Engineer: The target is the putative isomerase YbhH from Actinomycetes: MQLRGHWYRGGTSKCWLFDAEDVALHAGSREQIRSLLADAFGAADPRQLDGVGGGTSTTSKAAVVRATPDGPADLDYLFAQVGIGNPTVELGSNCGNCATAIALYAVQSGIVTPQSGSTRVRMRNLNTGAVLSGTVATPAAASRRRAWPVFLAAGHWVFP

The starting minibinder is: MRRRRRARITAEVFDENGDEAELVTIDLDRDGPSAREVIEAIEREIERLYPGAPYRIEVVLTD

Predicted complex (target, then binder):
């Protein structure tokens, strides 16, 4: 099995992000997605040492992201809370803290084409149907790799 | 005895110009540290060198 995941920090929010196409190579149903994520995170182990989870709720959250160019938003995401010492994965909740990370991922991965100055990313949560909006700074540079993360609450990135 | 997953971990940080700088690529085997232990070590180093910086850590599980 080969599965790619991305641990993103966009400002103060962190989230595990998976491309839906990568997930689809291994899982064709929500039940299979639950099993895949439980295995990938090491959910059955209370320390999650056999996977990418950190044995805490904040390190055991995932969003599976799919581009939706024909949909009401720019992308769909499915939020998952992965078990700790328990192979259960909960798909009935939402984590709004992931929005900045998902928006940054969308621009950097090419799901959303950068706009001059800043880029709005609309994200539909498949768990609840809610649409969230995030903004990514995309200065006049030509490359998506030069996208500058921005908090939804408008912060500055501090580098030395 | 618990198995550890084989994985490739790639960490990148974004500088003040928005450019990515690849910090490290690490291959883990079943006898080494867990992916989470490596991720946390990388995060500590990023926070030390680039406080508050956004970053991406890609993990490819290969088992």

All structures and outcomes here are computed predictions, not measurements.

Is the R3Y+Y55E+E58Y+D63M variant predicted to bind better, worse or the same as the start?

Analyst: Worse. In the binder's third strand, Y55 hydrogen-bonds to target K14 and the R9 backbone; E55 does neither, and the pose shifts. Y58 keeps target H6 but loses R4, and Y3 makes no lasting contact. M63's new contacts around target L3 and L36 apparently cannot compensate.

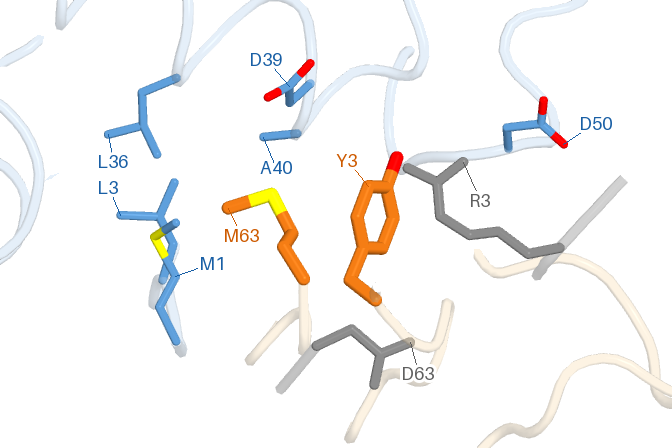
D63M and R3Y with target M1, L3, L36, D39, A40 and D50, showing old side chains in gray, new ones in orange and target residues in blue. Dashes in these pictures mark polar contacts in a single prediction; the description keeps to bonds found in a majority of the models.

Engineer: Would E16G+E20L+G52D+V59I make the binder better?

Analyst: Probably not; it looks worse. In the third strand, I59 keeps valine's contacts with target G5, W16 and V52. The other positions lose only glancing touches, so the contacts leave the decline unexplained.

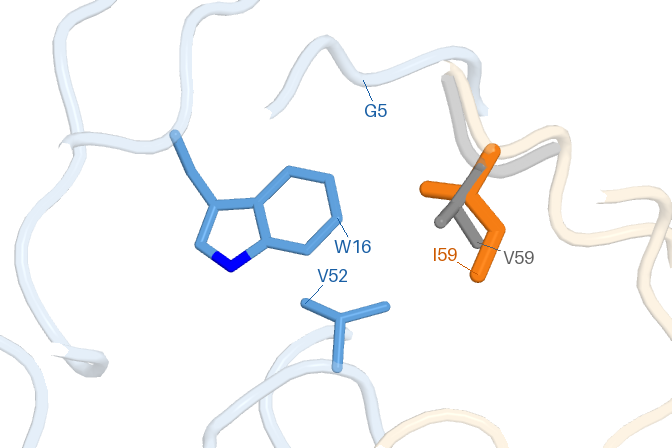
V59I with target G5, W16 and V52.

Engineer: True or false: A53T+V59N would cost the binder some binding.

Analyst: True; the predicted loss is large, with no reliable pose. Binder A53 had a backbone bond to target R9, and V59 lay against target W16 and V52. Polar asparagine plausibly suits that greasy patch poorly, though T53 may contribute.

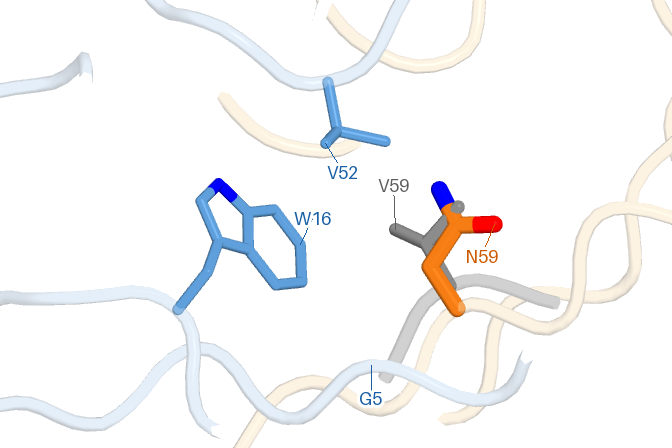
V59N with target G5, W16 and V52.

Engineer: How does E58Q+L61D compare with the running best?

Analyst: It is predicted to be worse. Q58 still touches target R4 and H6, but D61 loses leucine's backbone bond to target L3 and its fit against A40 and V52. The pose shifts and binder D63 releases target M1. A charge at this nonpolar site probably loosens the strand's end.

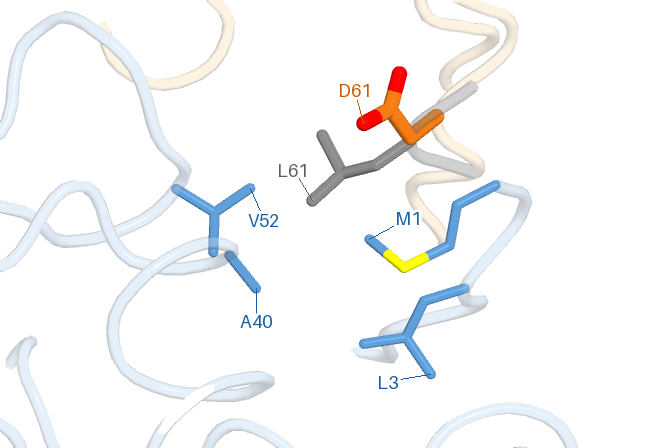
L61D with target M1, L3, A40 and V52.

Engineer: Would E43A+P51Y improve the binder?

Analyst: Probably not; it looks worse, and no pose is trustworthy. From the binder's helix, E43 hydrogen-bonds to target W7 and forms a salt bridge with K14. Alanine can do neither, making it a likelier cause than the change at loop residue P51, which had no steady contact.

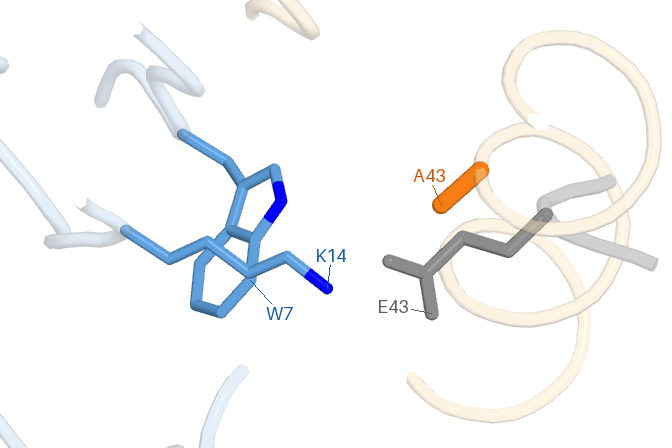
E43A with target W7 and K14.

Engineer: True or false: D19N+R56M would weaken binding.

Analyst: False; predicted binding is about the same, so the start remains the running best. M56 gives up arginine's hydrogen bond to target Y8 but lies along Y8 and H6, while binder E58 gains a bond to H6. Position 19 stays off the interface.

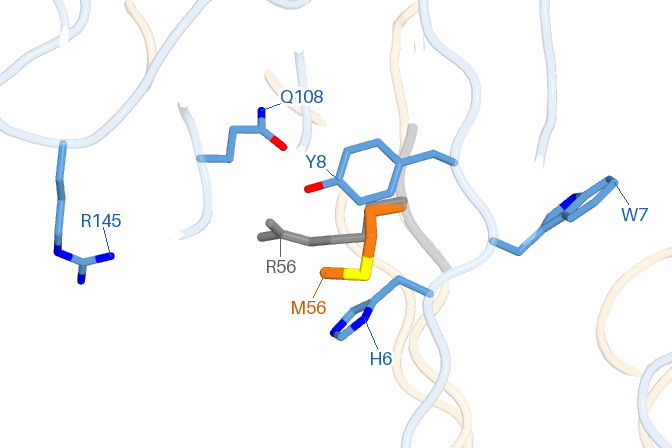
R56M with target H6, W7, Y8, Q108 and R145.

Engineer: Is P54Q+T62S better, worse or the same?

Analyst: Far better in the prediction, and it becomes the running best. In the loop before the third strand, P54 rested on target P149. Q54 instead meets target G10 and L104 and hydrogen-bonds to the G11 and A137 backbone, using an amide that proline lacks. The pose shifts, bringing binder F14 to target L104 and binder I26 to target W157. S62 only grazes the target, so Q54 seems the likelier driver, though it is not tested alone.

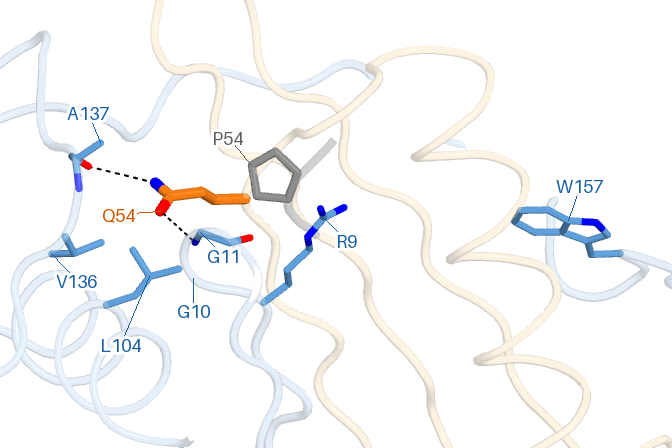
P54Q with target R9, G10, G11, L104, V136, A137 and W157.

Engineer: Would adding A21I+E47F help?

Analyst: Probably not; it looks far worse. On the helix, F47 cannot keep glutamate's salt bridge to target R9, and in the second strand I21 loses alanine's light touch on target R146. The pose shifts, pulling binder F14 off target L104 and Q108.

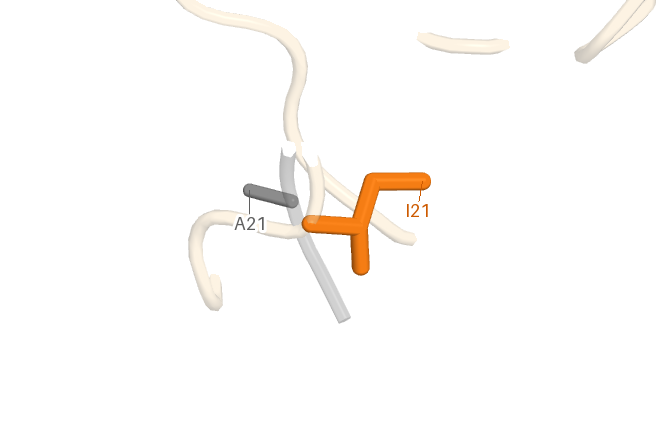
A21I, with the old binder laid onto the new pose and no target residue near enough to draw.

Engineer: True or false: E12Q+E22T+E47D+A53G would cost some binding.

Analyst: True, a loss is predicted. D47 keeps the salt bridge to target R9, G53 bonds to R9 through its backbone, and position 12 stays clear. But T22 loses glutamate's contact with target W148, and binder Q54 loses its bond to target A137. No single cause stands out.

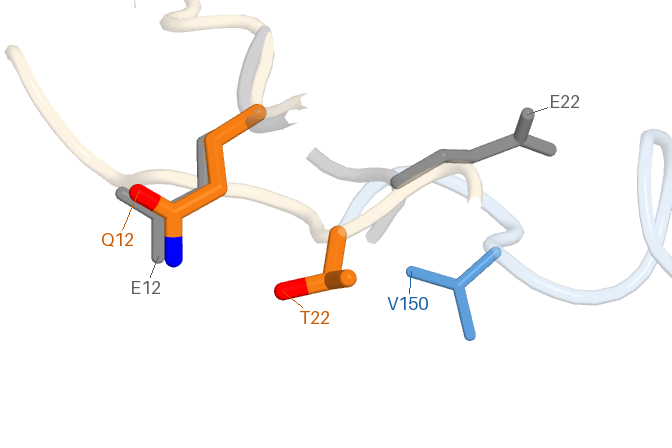
E22T and E12Q near target V150, with the old binder laid onto the new pose.

Engineer: Where does R5K+R36Q stand against the running best?

Analyst: It is modelled as worse. In the opening loop, K5 keeps the salt bridge to target D39 but loses the backbone hydrogen bond, perhaps because lysine offers fewer donors than arginine. On the helix, Q36 adds a bond to the target V52 backbone to its contact with G54. Binder D63, however, now sits near the like-charged target D39.

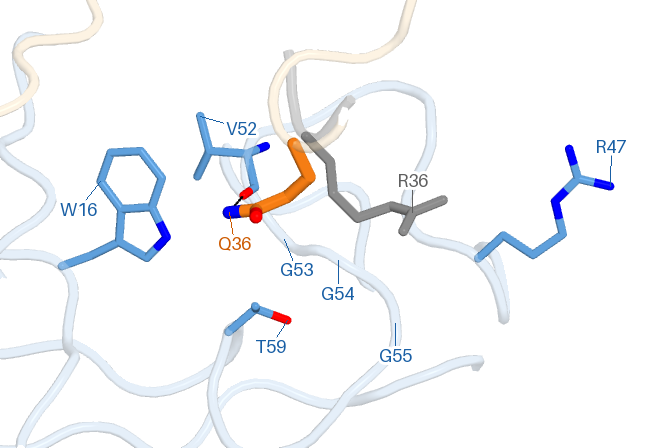
R36Q with target W16, R47, V52, G53, G54, G55 and T59.

Engineer: Would A11Y+E22M+S34Y+R56K make a better binder?

Analyst: Probably not; it looks far worse. Y11 and M22 lose touch with target W148, and K56 leaves target Y8 for Q108. Y34 gains target L49 and D50, but the pose shifts and binder F14 and I26 come away, which may explain the drop.

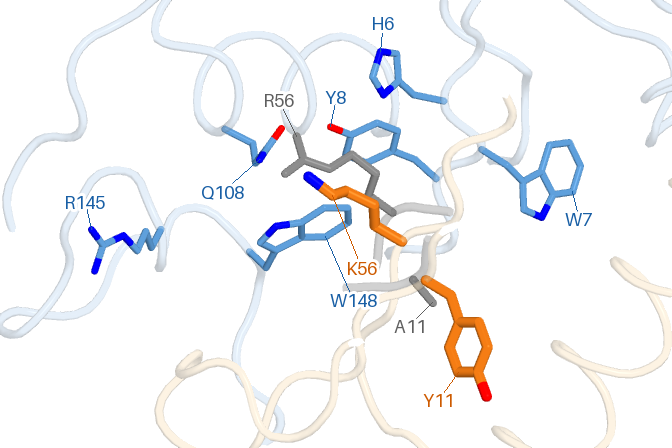
R56K and A11Y with target H6, W7, Y8, Q108, R145 and W148.

Engineer: True or false: A21L+E43I would reduce binding.

Analyst: True, and the predicted loss is large. L21 gains a backbone bond to target R146, but I43 merely leans on target W7, without glutamate's hydrogen bond or its salt bridge to K14. Together with the E43A variant, this suggests the site wants a carboxylate.

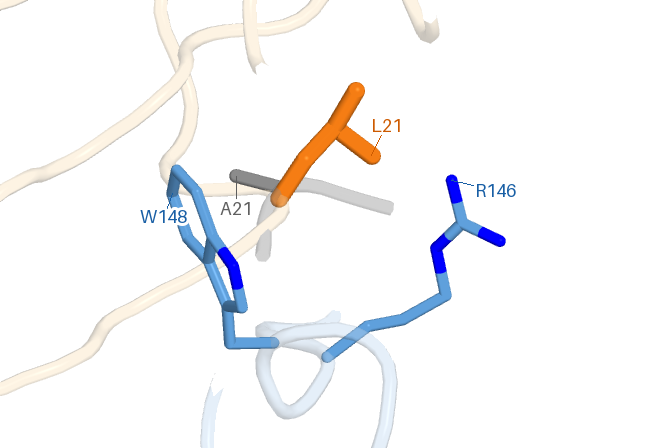
A21L with target R146 and W148.

Engineer: Is A11V+A21L+R56Q+I57R better, worse or the same?

Analyst: It is predicted to be far worse, with no dependable pose. In the third strand, I57 paired with target W7 and lay against its ring, while R56 bonded to target Y8. Disturbing both, and enlarging the alanines near target W148 and R146, leaves several possible causes.

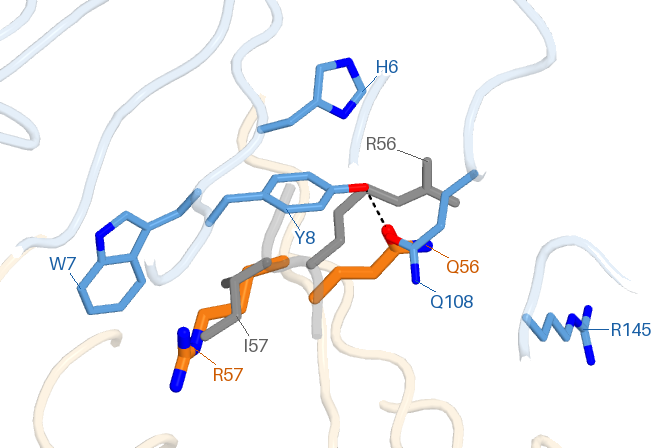
R56Q and I57R with target H6, W7, Y8, Q108 and R145.

Engineer: Would A21F+E58Y be an improvement?

Analyst: Probably not; it looks far worse. F21 still brushes target R146, and Y58 still meets target R4 and H6. Yet the pose shifts, separating binder F14 from target L104 and binder E43 from target K14. Every variant enlarging A21 fares badly, hinting at limited room, though each carries other substitutions.

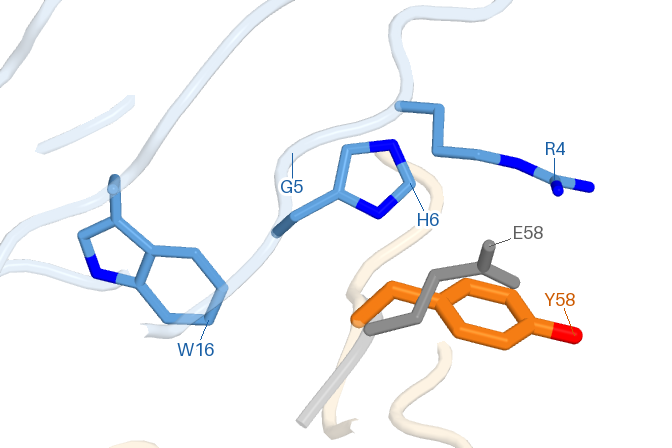
E58Y with target R4, G5, H6 and W16.

Engineer: True or false: R4H+E20A+E22Q+D29G would cost some binding.

Analyst: False; it gains predicted binding and becomes the running best. H4 trades a salt bridge with target D50 for a hydrogen bond to the target L49 backbone. A20 and Q22 give up target R146 and W148, and G29 stays clear. Meanwhile binder F14 gains target Y8, binder D15 meets target W148, and binder G18 bonds to target Q108. Shedding acidic residues may let this region settle differently, but no substitution can take sole credit.

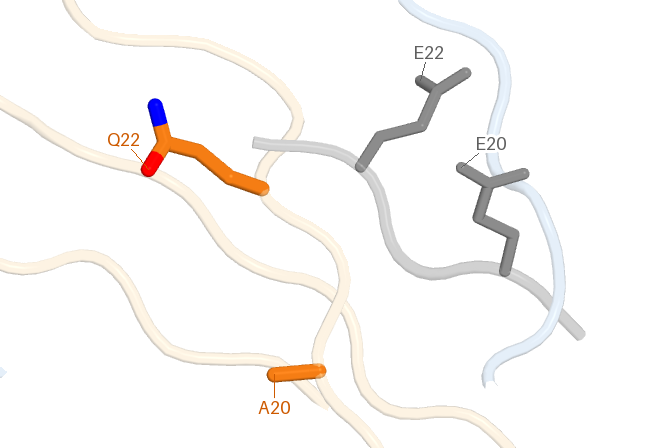
E20A and E22Q, with the old binder laid onto the new pose and no target residue near enough to draw.

Engineer: How does H4G+N17H+I39A+I57R compare with that?

Analyst: Far worse, by the prediction. G4 loses the bond to target L49, and on the helix A39 loses isoleucine's contact with target W16, probably being too short. H17 only skims the target. R57 keeps its pairing with target W7, but binder E43 loses target K14, perhaps disturbed by the added positive charge.

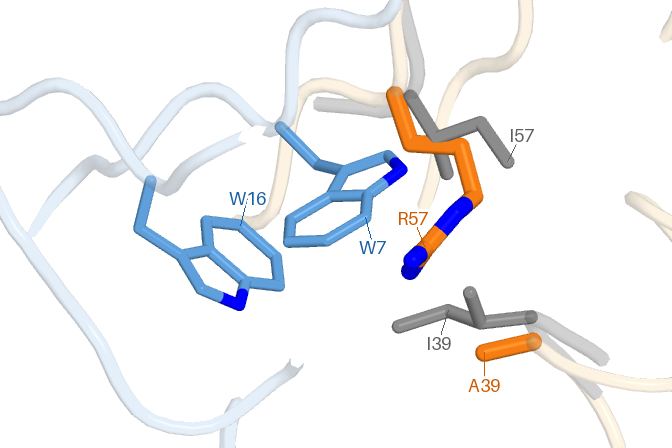
I57R and I39A with target W7 and W16.

Engineer: Would R56F+S62L make the binder better?

Analyst: Probably not; it looks far worse. F56 touches target H6 and Y8 without the hydrogen bond, and L62 rests against target Q2. Binder D15 and A21 lose target W148. The R56M variant tolerated losing that bond, so the rigid ring or the leucine is a likelier cause.

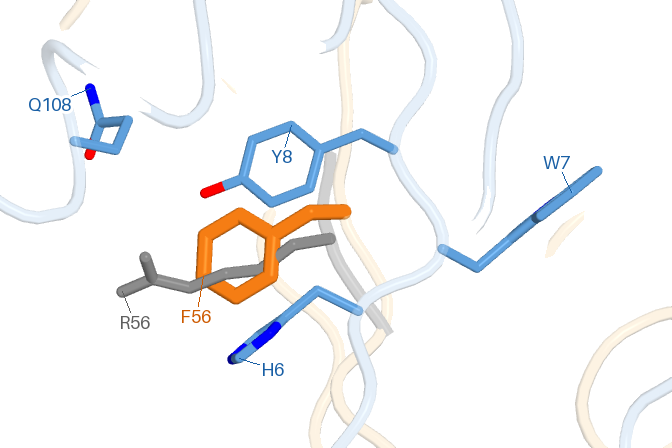
R56F with target H6, W7, Y8 and Q108.

Engineer: True or false: F14R+A41M would weaken binding.

Analyst: True; a large loss is expected. In the first strand, F14 nestles among target Y8, L104 and Q108, whereas R14 barely reaches Q108. A charged chain probably cannot replace a ring on this largely hydrophobic patch, despite M41's new contact from the helix to target F159.

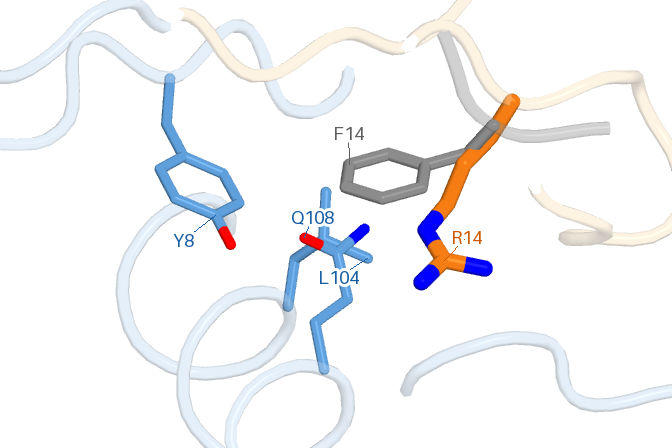
F14R with target Y8, L104 and Q108.

Engineer: Which design is best overall?

Analyst: The one carrying P54Q+T62S and R4H+E20A+E22Q+D29G, predicted to bind far better than the start: MRRHRRARITAEVFDENGDAAQLVTIDLGRDGPSAREVIEAIEREIERLYPGAQYRIEVVLSD

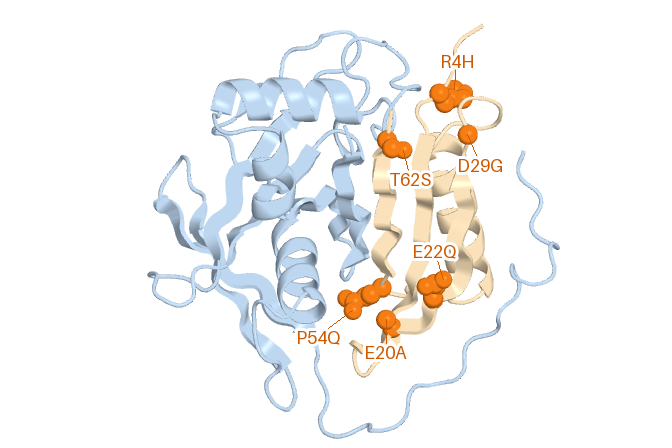
The final complex, with the target pale blue, the binder pale orange and side chains that differ from the start as orange spheres.

Engineer: What does this target want from a binder?

Analyst: The predictions favor a strand pairing backbone to backbone, through binder Y55, I57, V59 and L61, with target R9, W7, G5 and L3. They favor nonpolar side chains at binder 39, 59 and 61 against target W16, V52 and A40, and an aromatic at 14 against target Y8, L104 and Q108. Acids at binder 43 and 47 complement target K14 and R9, arginine at 5 holds target D39, and glutamine at 54 reaches the target G11 backbone.

The designs that fare poorly suggest avoiding polar or charged replacements at those nonpolar positions, loss of the helix's salt bridges, arginine at 57 and bulk at 21. Since every variant combines substitutions, these preferences remain inferences.